A binder for this MarR family DNA-binding transcriptional regulator from Actinomycetes faces a mixed chemical problem. The largely helical site interleaves greasy side chains with charged ones, so a partner has to cover the former without leaving the latter stranded away from water.

Target sequence: MTGSGSDTIGDAGGETGGHPTTTLNDVVHQRVRLGILTVLQETQRADFGYLKSALELTDGNLGRHIEILEKQGLVATTKGYQGRRPRTWVEITAEGRRALAAEMKALKRLLTRFEHSEKPPAQD

Starting minibinder, 66 residues in three helices: QSMKEIYVEQLRLMIKALEAGDAKEYSRVSKKGYKEFRERLKEEYGEDIELSDEEIDEIILNLLKQ

Structure prediction before any mutation:
């Protein structure tokens, strides 16, 4: 019952030797995009208006971040109508769920490093 | 008290909200922390400094790498 051999290692820094997949994912790390993925993990799908209200964003800011997530394959959008009003639906993908989970793990490791390296002495 | 201590506390609260899947709490905590962090930066560099979201993110990332 040996669970080693996951293929995440086969690709560790294997490209041009610049910046392989880092400890933090720039696309997911950004606070707004992290929030978007968190909402969608709970709802699976939400329209643009719901995301804007839940995260208190402007139309332009939200739209920019959704575009970035979609280009990376972390969400998918579907455009349609509700009556005559255009609506954009946003749905988290399987890769988006995996990226969110990986980022949470990385953030927890960084928090632990901060607390470990900045541990104040007990002087009571 | 220190900027690093404030950020670490905010990071802890943000992670807790993200784990709970609580988007409203995450938004509230991150917005409050962002505002406080911006206010502390204004005190150090002067209130006429207008940092972009990208500049603030870069400062945070540098803190995380240390």
């Amino acid at each position: 019952m040996t669970g080693s051999g996951s293929d995440t290692i086969g690709d560790a820094g294997g490209e041009t030797g610049g910046h392989p997949t880092t400890t933090l994912n720039d696309v997911v790390h950004q606070r707004v995009r992290l929030g978007i993925l968190t909402v969608l993990q709970e709802t699976q799908r939400a329209d643009f208006g719901y995301l804007k209200s839940a995260l208190e964003l402007t139309d332009g800011n939200l739209g920019r971040h959704i575009e970035i997530l979609e280009k990376q394959g972390l969400v998918a959008t579907t455009k349609g109508y509700q009556g005559r009003r255009p609506r954009t639906w946003v749905e988290i993908t399987a890769e988006g769920r995996r990226a969110l989970a990986a980022e949470m793990k990385a953030l927890k490791r960084l928090l632990t490093r901060f607390e470990h390296s900045e541990k104040p002495p007990a002087q009571d | 008290q220190s900027m690093k201590e404030i950020y670490v506390e905010q990071l802890r609260l943000m992670i807790k909200a993200l784990e709970a899947g609580d988007a409203k709490e995450y938004s509230r905590v991150s917005k409050k922390g962002y505002k406080e962090f911006r206010e502390r930066l204004k005190e150090e560099y002067g209130e006429d400094i207008e940092l972009s979201d990208e500049e603030i993110d870069e400062i945070i990332l540098n803190l995380l790498k240390q």

Nothing here is measured: all structures and outcomes are computed predictions.

At the start, binder helix 1 lies along target L107, L111 and F114, while helix 2 meets target R31, L55 and E56. Each variant is built from and compared with the baseline, the best design so far.

Problem: What does G21A do in the binder loop after helix 1?

Solution: It scores far below the baseline, so glycine stays. G21 only grazes target E42, and the variant cannot be placed reliably, so contacts offer no explanation. The turn may need a backbone shape that glycine adopts more easily than alanine.

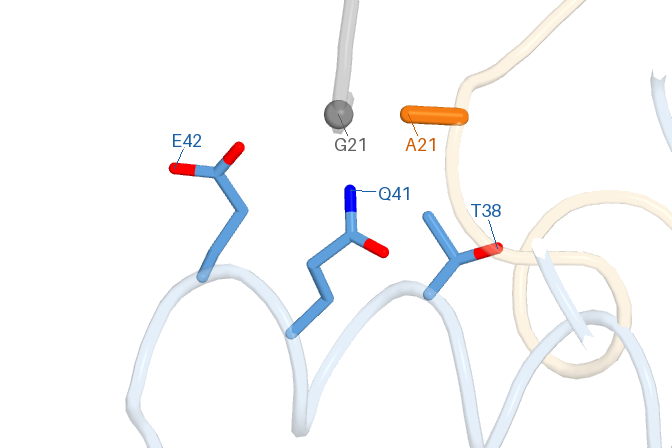
G21A is laid onto the earlier pose, with the old residue in gray, the new one in orange and target T38, Q41 and E42 in blue. Each close-up shows one of several predicted models, with close polar atoms joined by dashes; only those that persist from model to model count as bonds in the text.

Problem: How does Y26L in helix 2 fare?

Solution: Predicted affinity falls, and tyrosine stays. Its ring rests against target R31 and G35, and it hydrogen-bonds to the R31 backbone. Leucine meets target L34 and T38 instead and has no hydroxyl. The lost interactions probably matter, even though binder Y7 gains a hydrogen bond to target H29.

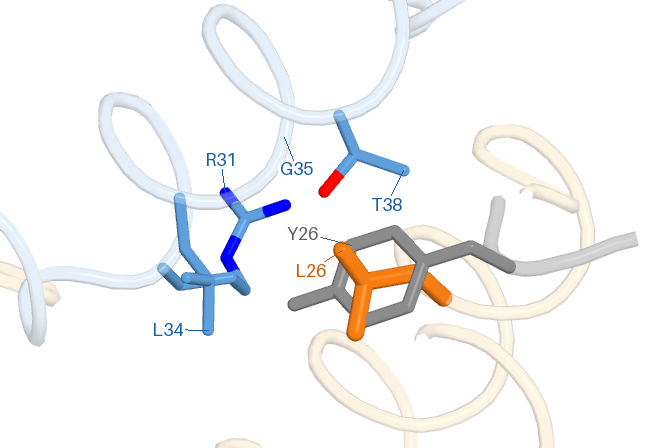
Y26L is shown with target R31, L34, G35 and T38.

Problem: What follows from E19Y in helix 1?

Solution: The variant scores about level and is not kept. Glutamate forms a salt bridge with target K108, whereas tyrosine lies against target K108 and M104. Added nonpolar contact may offset the lost charge pair.

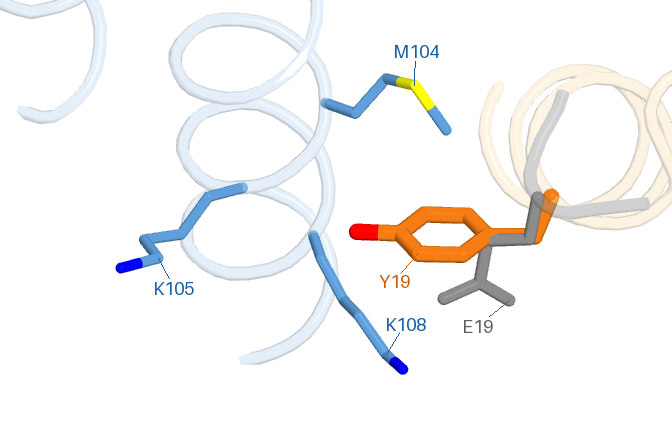
E19Y appears beside target M104, K105 and K108.

Problem: What happens with K31Y/G33W in helix 2?

Solution: The pair is predicted to diminish binding and is dropped. Binder K31 had a salt bridge to target E56, and neither new ring finds a lasting partner on the target. Losing the bridge is a plausible cause, but the tryptophan may contribute too.

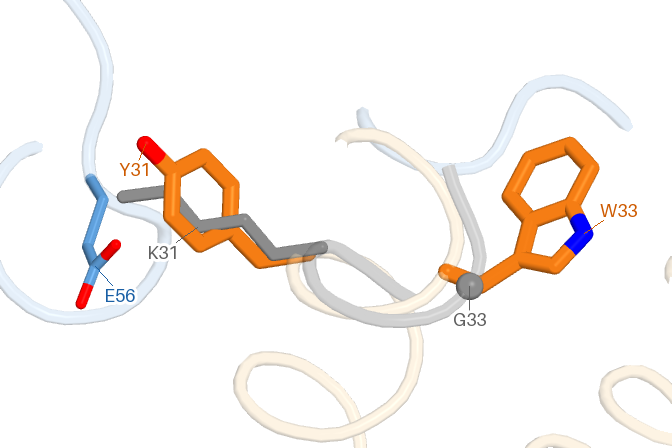
K31Y/G33W is drawn with target E56.

Problem: How does S27V/L61I, in helices 2 and 3, compare?

Solution: Predicted affinity is essentially unchanged, and neither replacement is carried forward here. Valine touches target E56 as well as L55, which serine already meets, and isoleucine sits closer against target L24 than leucine does. The extra contacts bring no net gain.

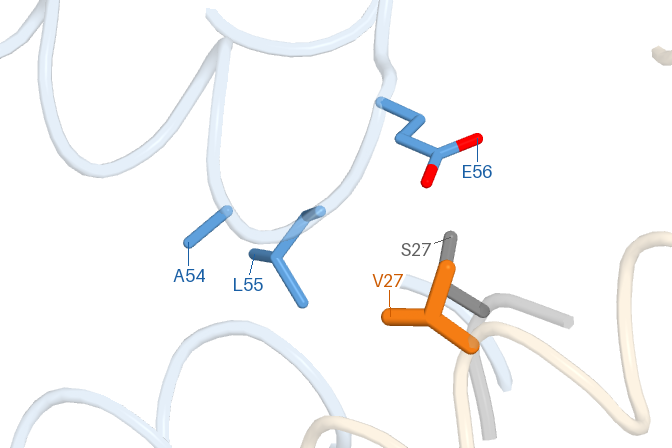
S27V is shown near target A54, L55 and E56.

Problem: What is the effect of A23I in helix 2?

Solution: Predicted affinity rises, and this becomes the baseline. Alanine scarcely reaches target V39 and A54, while isoleucine settles against target V39 and L55, probably burying more hydrophobic surface. In helix 3, binder D53 also gains contact with target R31, and binder E54 a salt bridge to target R64.

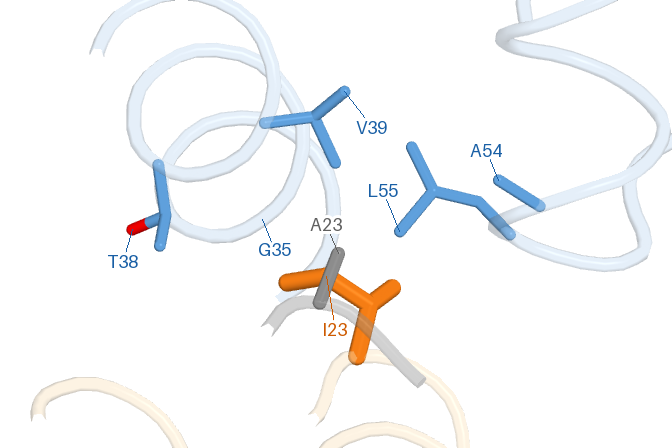
A23I sits among target G35, T38, V39, A54 and L55.

Problem: Where does Y34Q in helix 2 leave the design?

Solution: It scores below the baseline and is set aside. Glutamine keeps tyrosine's contact with target R31 and adds a hydrogen bond to it, but binder D53 loses touch with that arginine. A broad ring may suit the flat guanidinium group better than a flexible amide does.

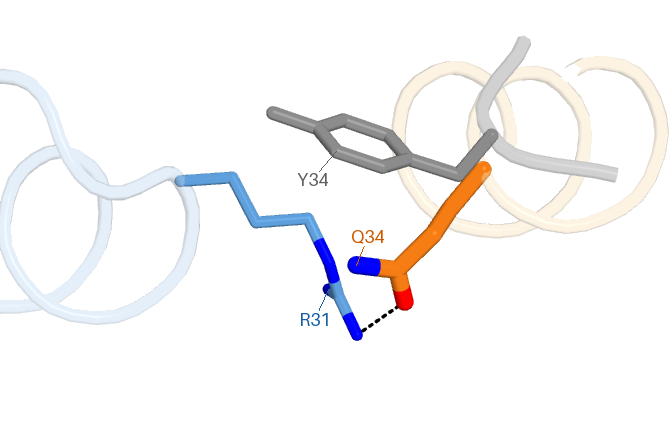
Y34Q is pictured with target R31.

Problem: What comes of L11I in helix 1?

Solution: The replacement is predicted to diminish binding, so leucine remains. Leucine nestles against target L107 and L111, which isoleucine only brushes. The two are isomers, so shape is the likely issue: isoleucine branches nearer the backbone.

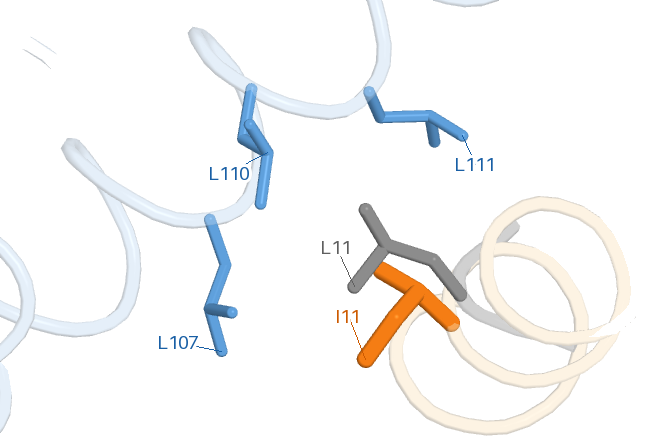
L11I faces target L107, L110 and L111.

Problem: How does the design respond to K4W in helix 1?

Solution: Predicted affinity falls, and the variant is dropped. Tryptophan lies against target F114 as lysine does, and binder Y7 joins it there. These contacts do not explain the loss, though a positive charge may be useful near target E118.

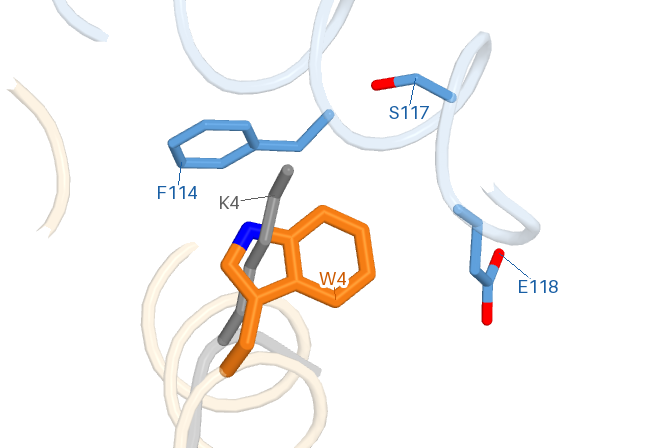
K4W is shown with target F114, S117 and E118.

Problem: What does S27V do alone, with binder I23 now present?

Solution: It scores above the baseline and is carried forward. Serine here only skims target L55 and E56, while valine fits against both, although binder I23 loses its L55 contact. Closer packing probably helps. The earlier level result may reflect either the accompanying L61I or the absence of I23.

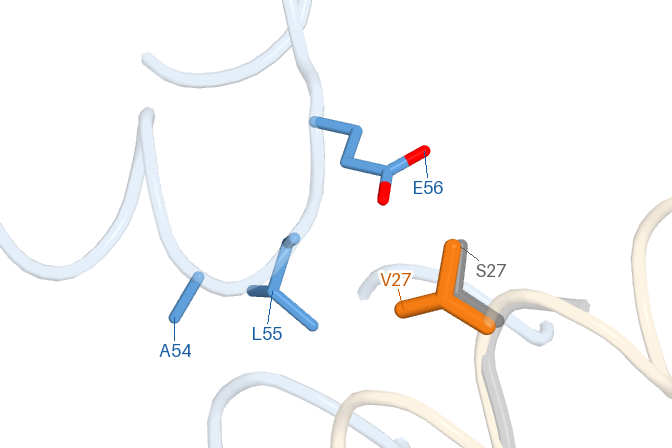
S27V appears with target A54, L55 and E56.

Problem: What happens when E19D shortens an acidic side chain in helix 1?

Solution: The variant scores below the baseline, so glutamate stays. Aspartate keeps the salt bridge to target K108 but no longer lies along that side chain, and binder D53 parts from target R31. Either loss may contribute in this background.

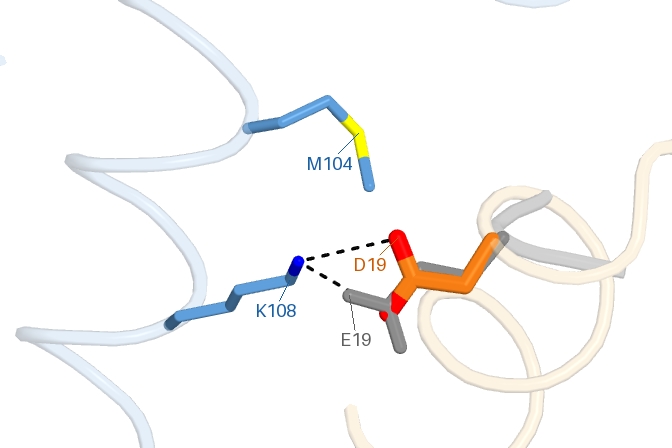
E19D is drawn beside target M104 and K108.

Problem: How does K65A, near the end of helix 3, fare?

Solution: Predicted affinity holds steady, and the baseline stands. Lysine touches target T21, while alanine makes no lasting contact, which suggests that this interaction contributes little.

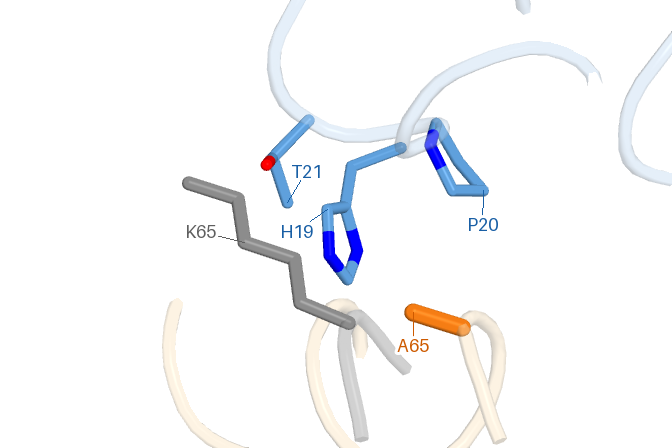
K65A is pictured near target H19, P20 and T21.

Problem: What results from L18T in helix 1?

Solution: Predicted affinity falls sharply, and leucine is retained. Leucine spans target L34, T38 and M104, while threonine reaches only T38 and M104. A shorter, polar side chain probably underfills this largely hydrophobic patch, even though binder Y26 now meets target L34.

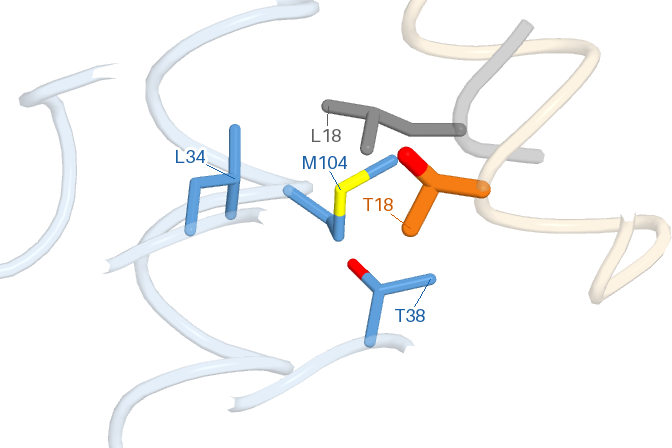
L18T is shown among target L34, T38 and M104.

Problem: What does V27L do in helix 2?

Solution: It is predicted to diminish binding, so valine stays. Both residues contact target L55 and E56, but with leucine, binder L11, D53 and E54 lose their contacts with target L110, R31 and Q30, respectively. The longer side chain may nudge the binder out of position.

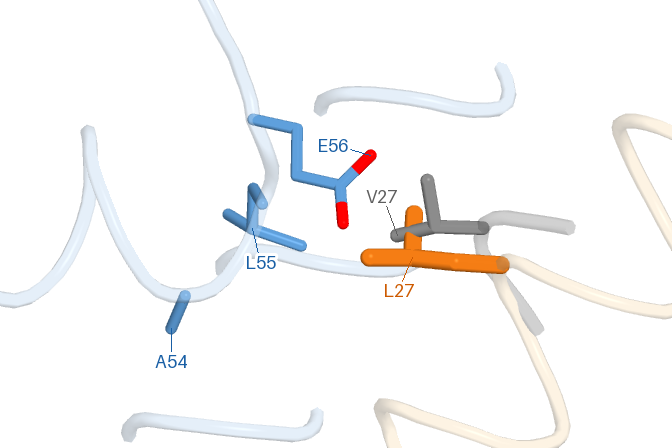
V27L lies beside target A54, L55 and E56.

Problem: How does K65Q in helix 3 compare?

Solution: It scores about the same and is not adopted. Glutamine keeps lysine's contact with target T21 and adds a hydrogen bond. Taken with K65A, this suggests a tolerant position, where such a bond may merely replace one to water.

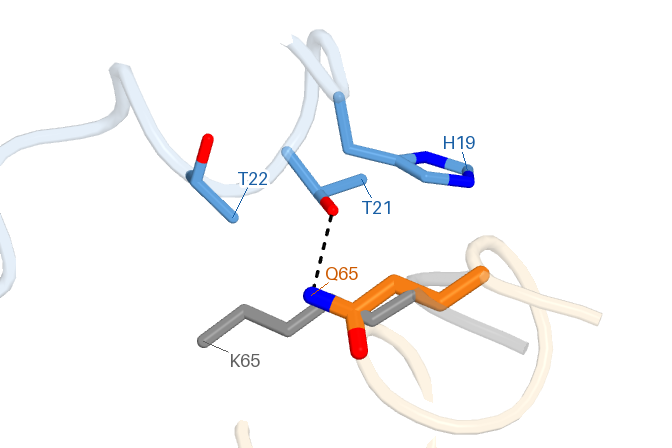
K65Q appears with target H19, T21 and T22.

Problem: What is the effect of K31L in helix 2?

Solution: The variant scores far below the baseline, and lysine remains. Leucine cannot form the salt bridge to target E56 and hardly reaches it. Binder D53 and E54 also lose contact with target R31 and Q30. Like K31Y/G33W, this points to the value of the charge pair.

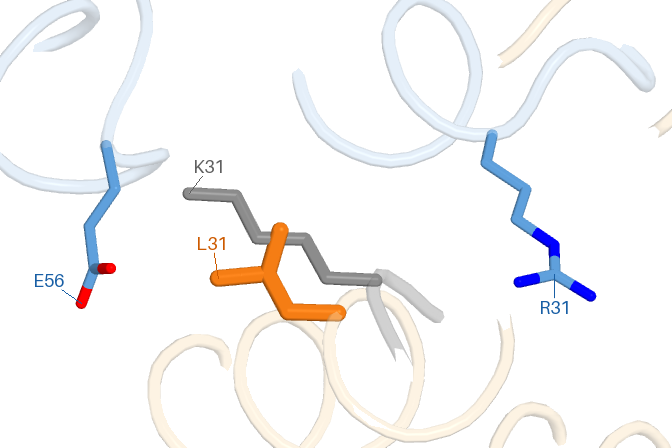
K31L is drawn with target R31 and E56.

Problem: What follows from K4R/E47F, in helix 1 and a binder loop?

Solution: The pair is predicted to boost binding and joins the baseline. Arginine preserves lysine's contact with target F114 and adds a hydrogen bond to target S117, while binder Y7 also reaches F114. Binder position 47 has no lasting target contact before or after. Arginine offers the more visible explanation, but neither replacement is tested alone, so the credit cannot be divided.

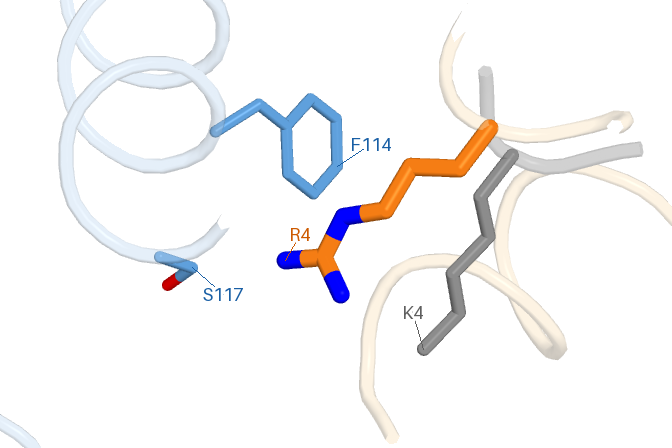
K4R is shown beside target F114 and S117.

Problem: How does E19D fare with binder R4 and F47 in place?

Solution: Predicted affinity is about unchanged, and glutamate stays. Aspartate again keeps the salt bridge to target K108 while giving up the side-by-side contact, and binder Y7 leaves target F114. The earlier penalty seems to depend on the background; this time binder D53 is not displaced from target R31.

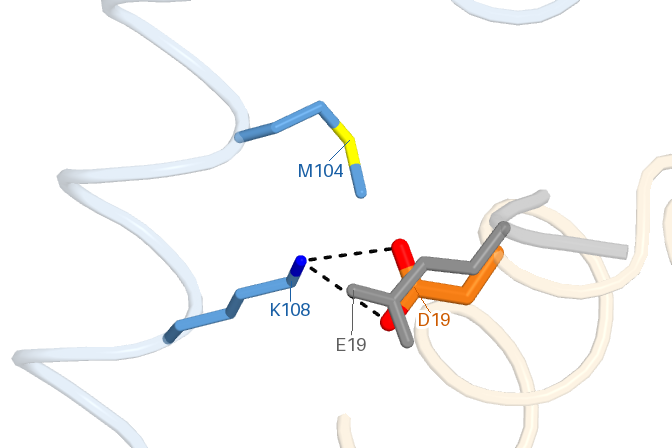
E19D is pictured with target M104 and K108.

The best design overall carries K4R/A23I/S27V/E47F. It scores far above the start, and its interface is predicted with confidence.

Final sequence: QSMREIYVEQLRLMIKALEAGDIKEYVRVSKKGYKEFRERLKEEYGFDIELSDEEIDEIILNLLKQ

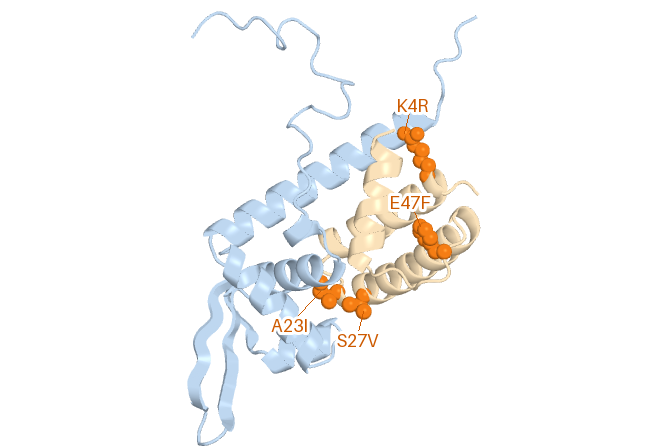
The final complex shows the target in pale blue and the binder in pale orange, with side chains that differ from the start as orange spheres.

The predictions favor well-fitted hydrophobic side chains on the binder: leucine at 11 against target L107 and L111, leucine at 18 against target L34 and M104, isoleucine at 23 by target V39, and valine at 27 by target L55. Around target R31, they favor tyrosine at binder positions 26 and 34. They also strongly favor lysine at binder position 31, opposite target E56, and glycine in the loop at 21.

Arginine at binder position 4, next to target F114 and S117, is favored in combination with binder F47. Binder position 65 is tolerant, and at 19 neither alternative improves on glutamate. The replacements to avoid most are those predicted to cost most: adding a side chain at 21, making 18 small and polar, or exchanging the charge at 31 for a hydrophobic group. Isoleucine at 11, leucine at 27 and tryptophan at 4 are also disfavored, so fit appears to count for more than bulk.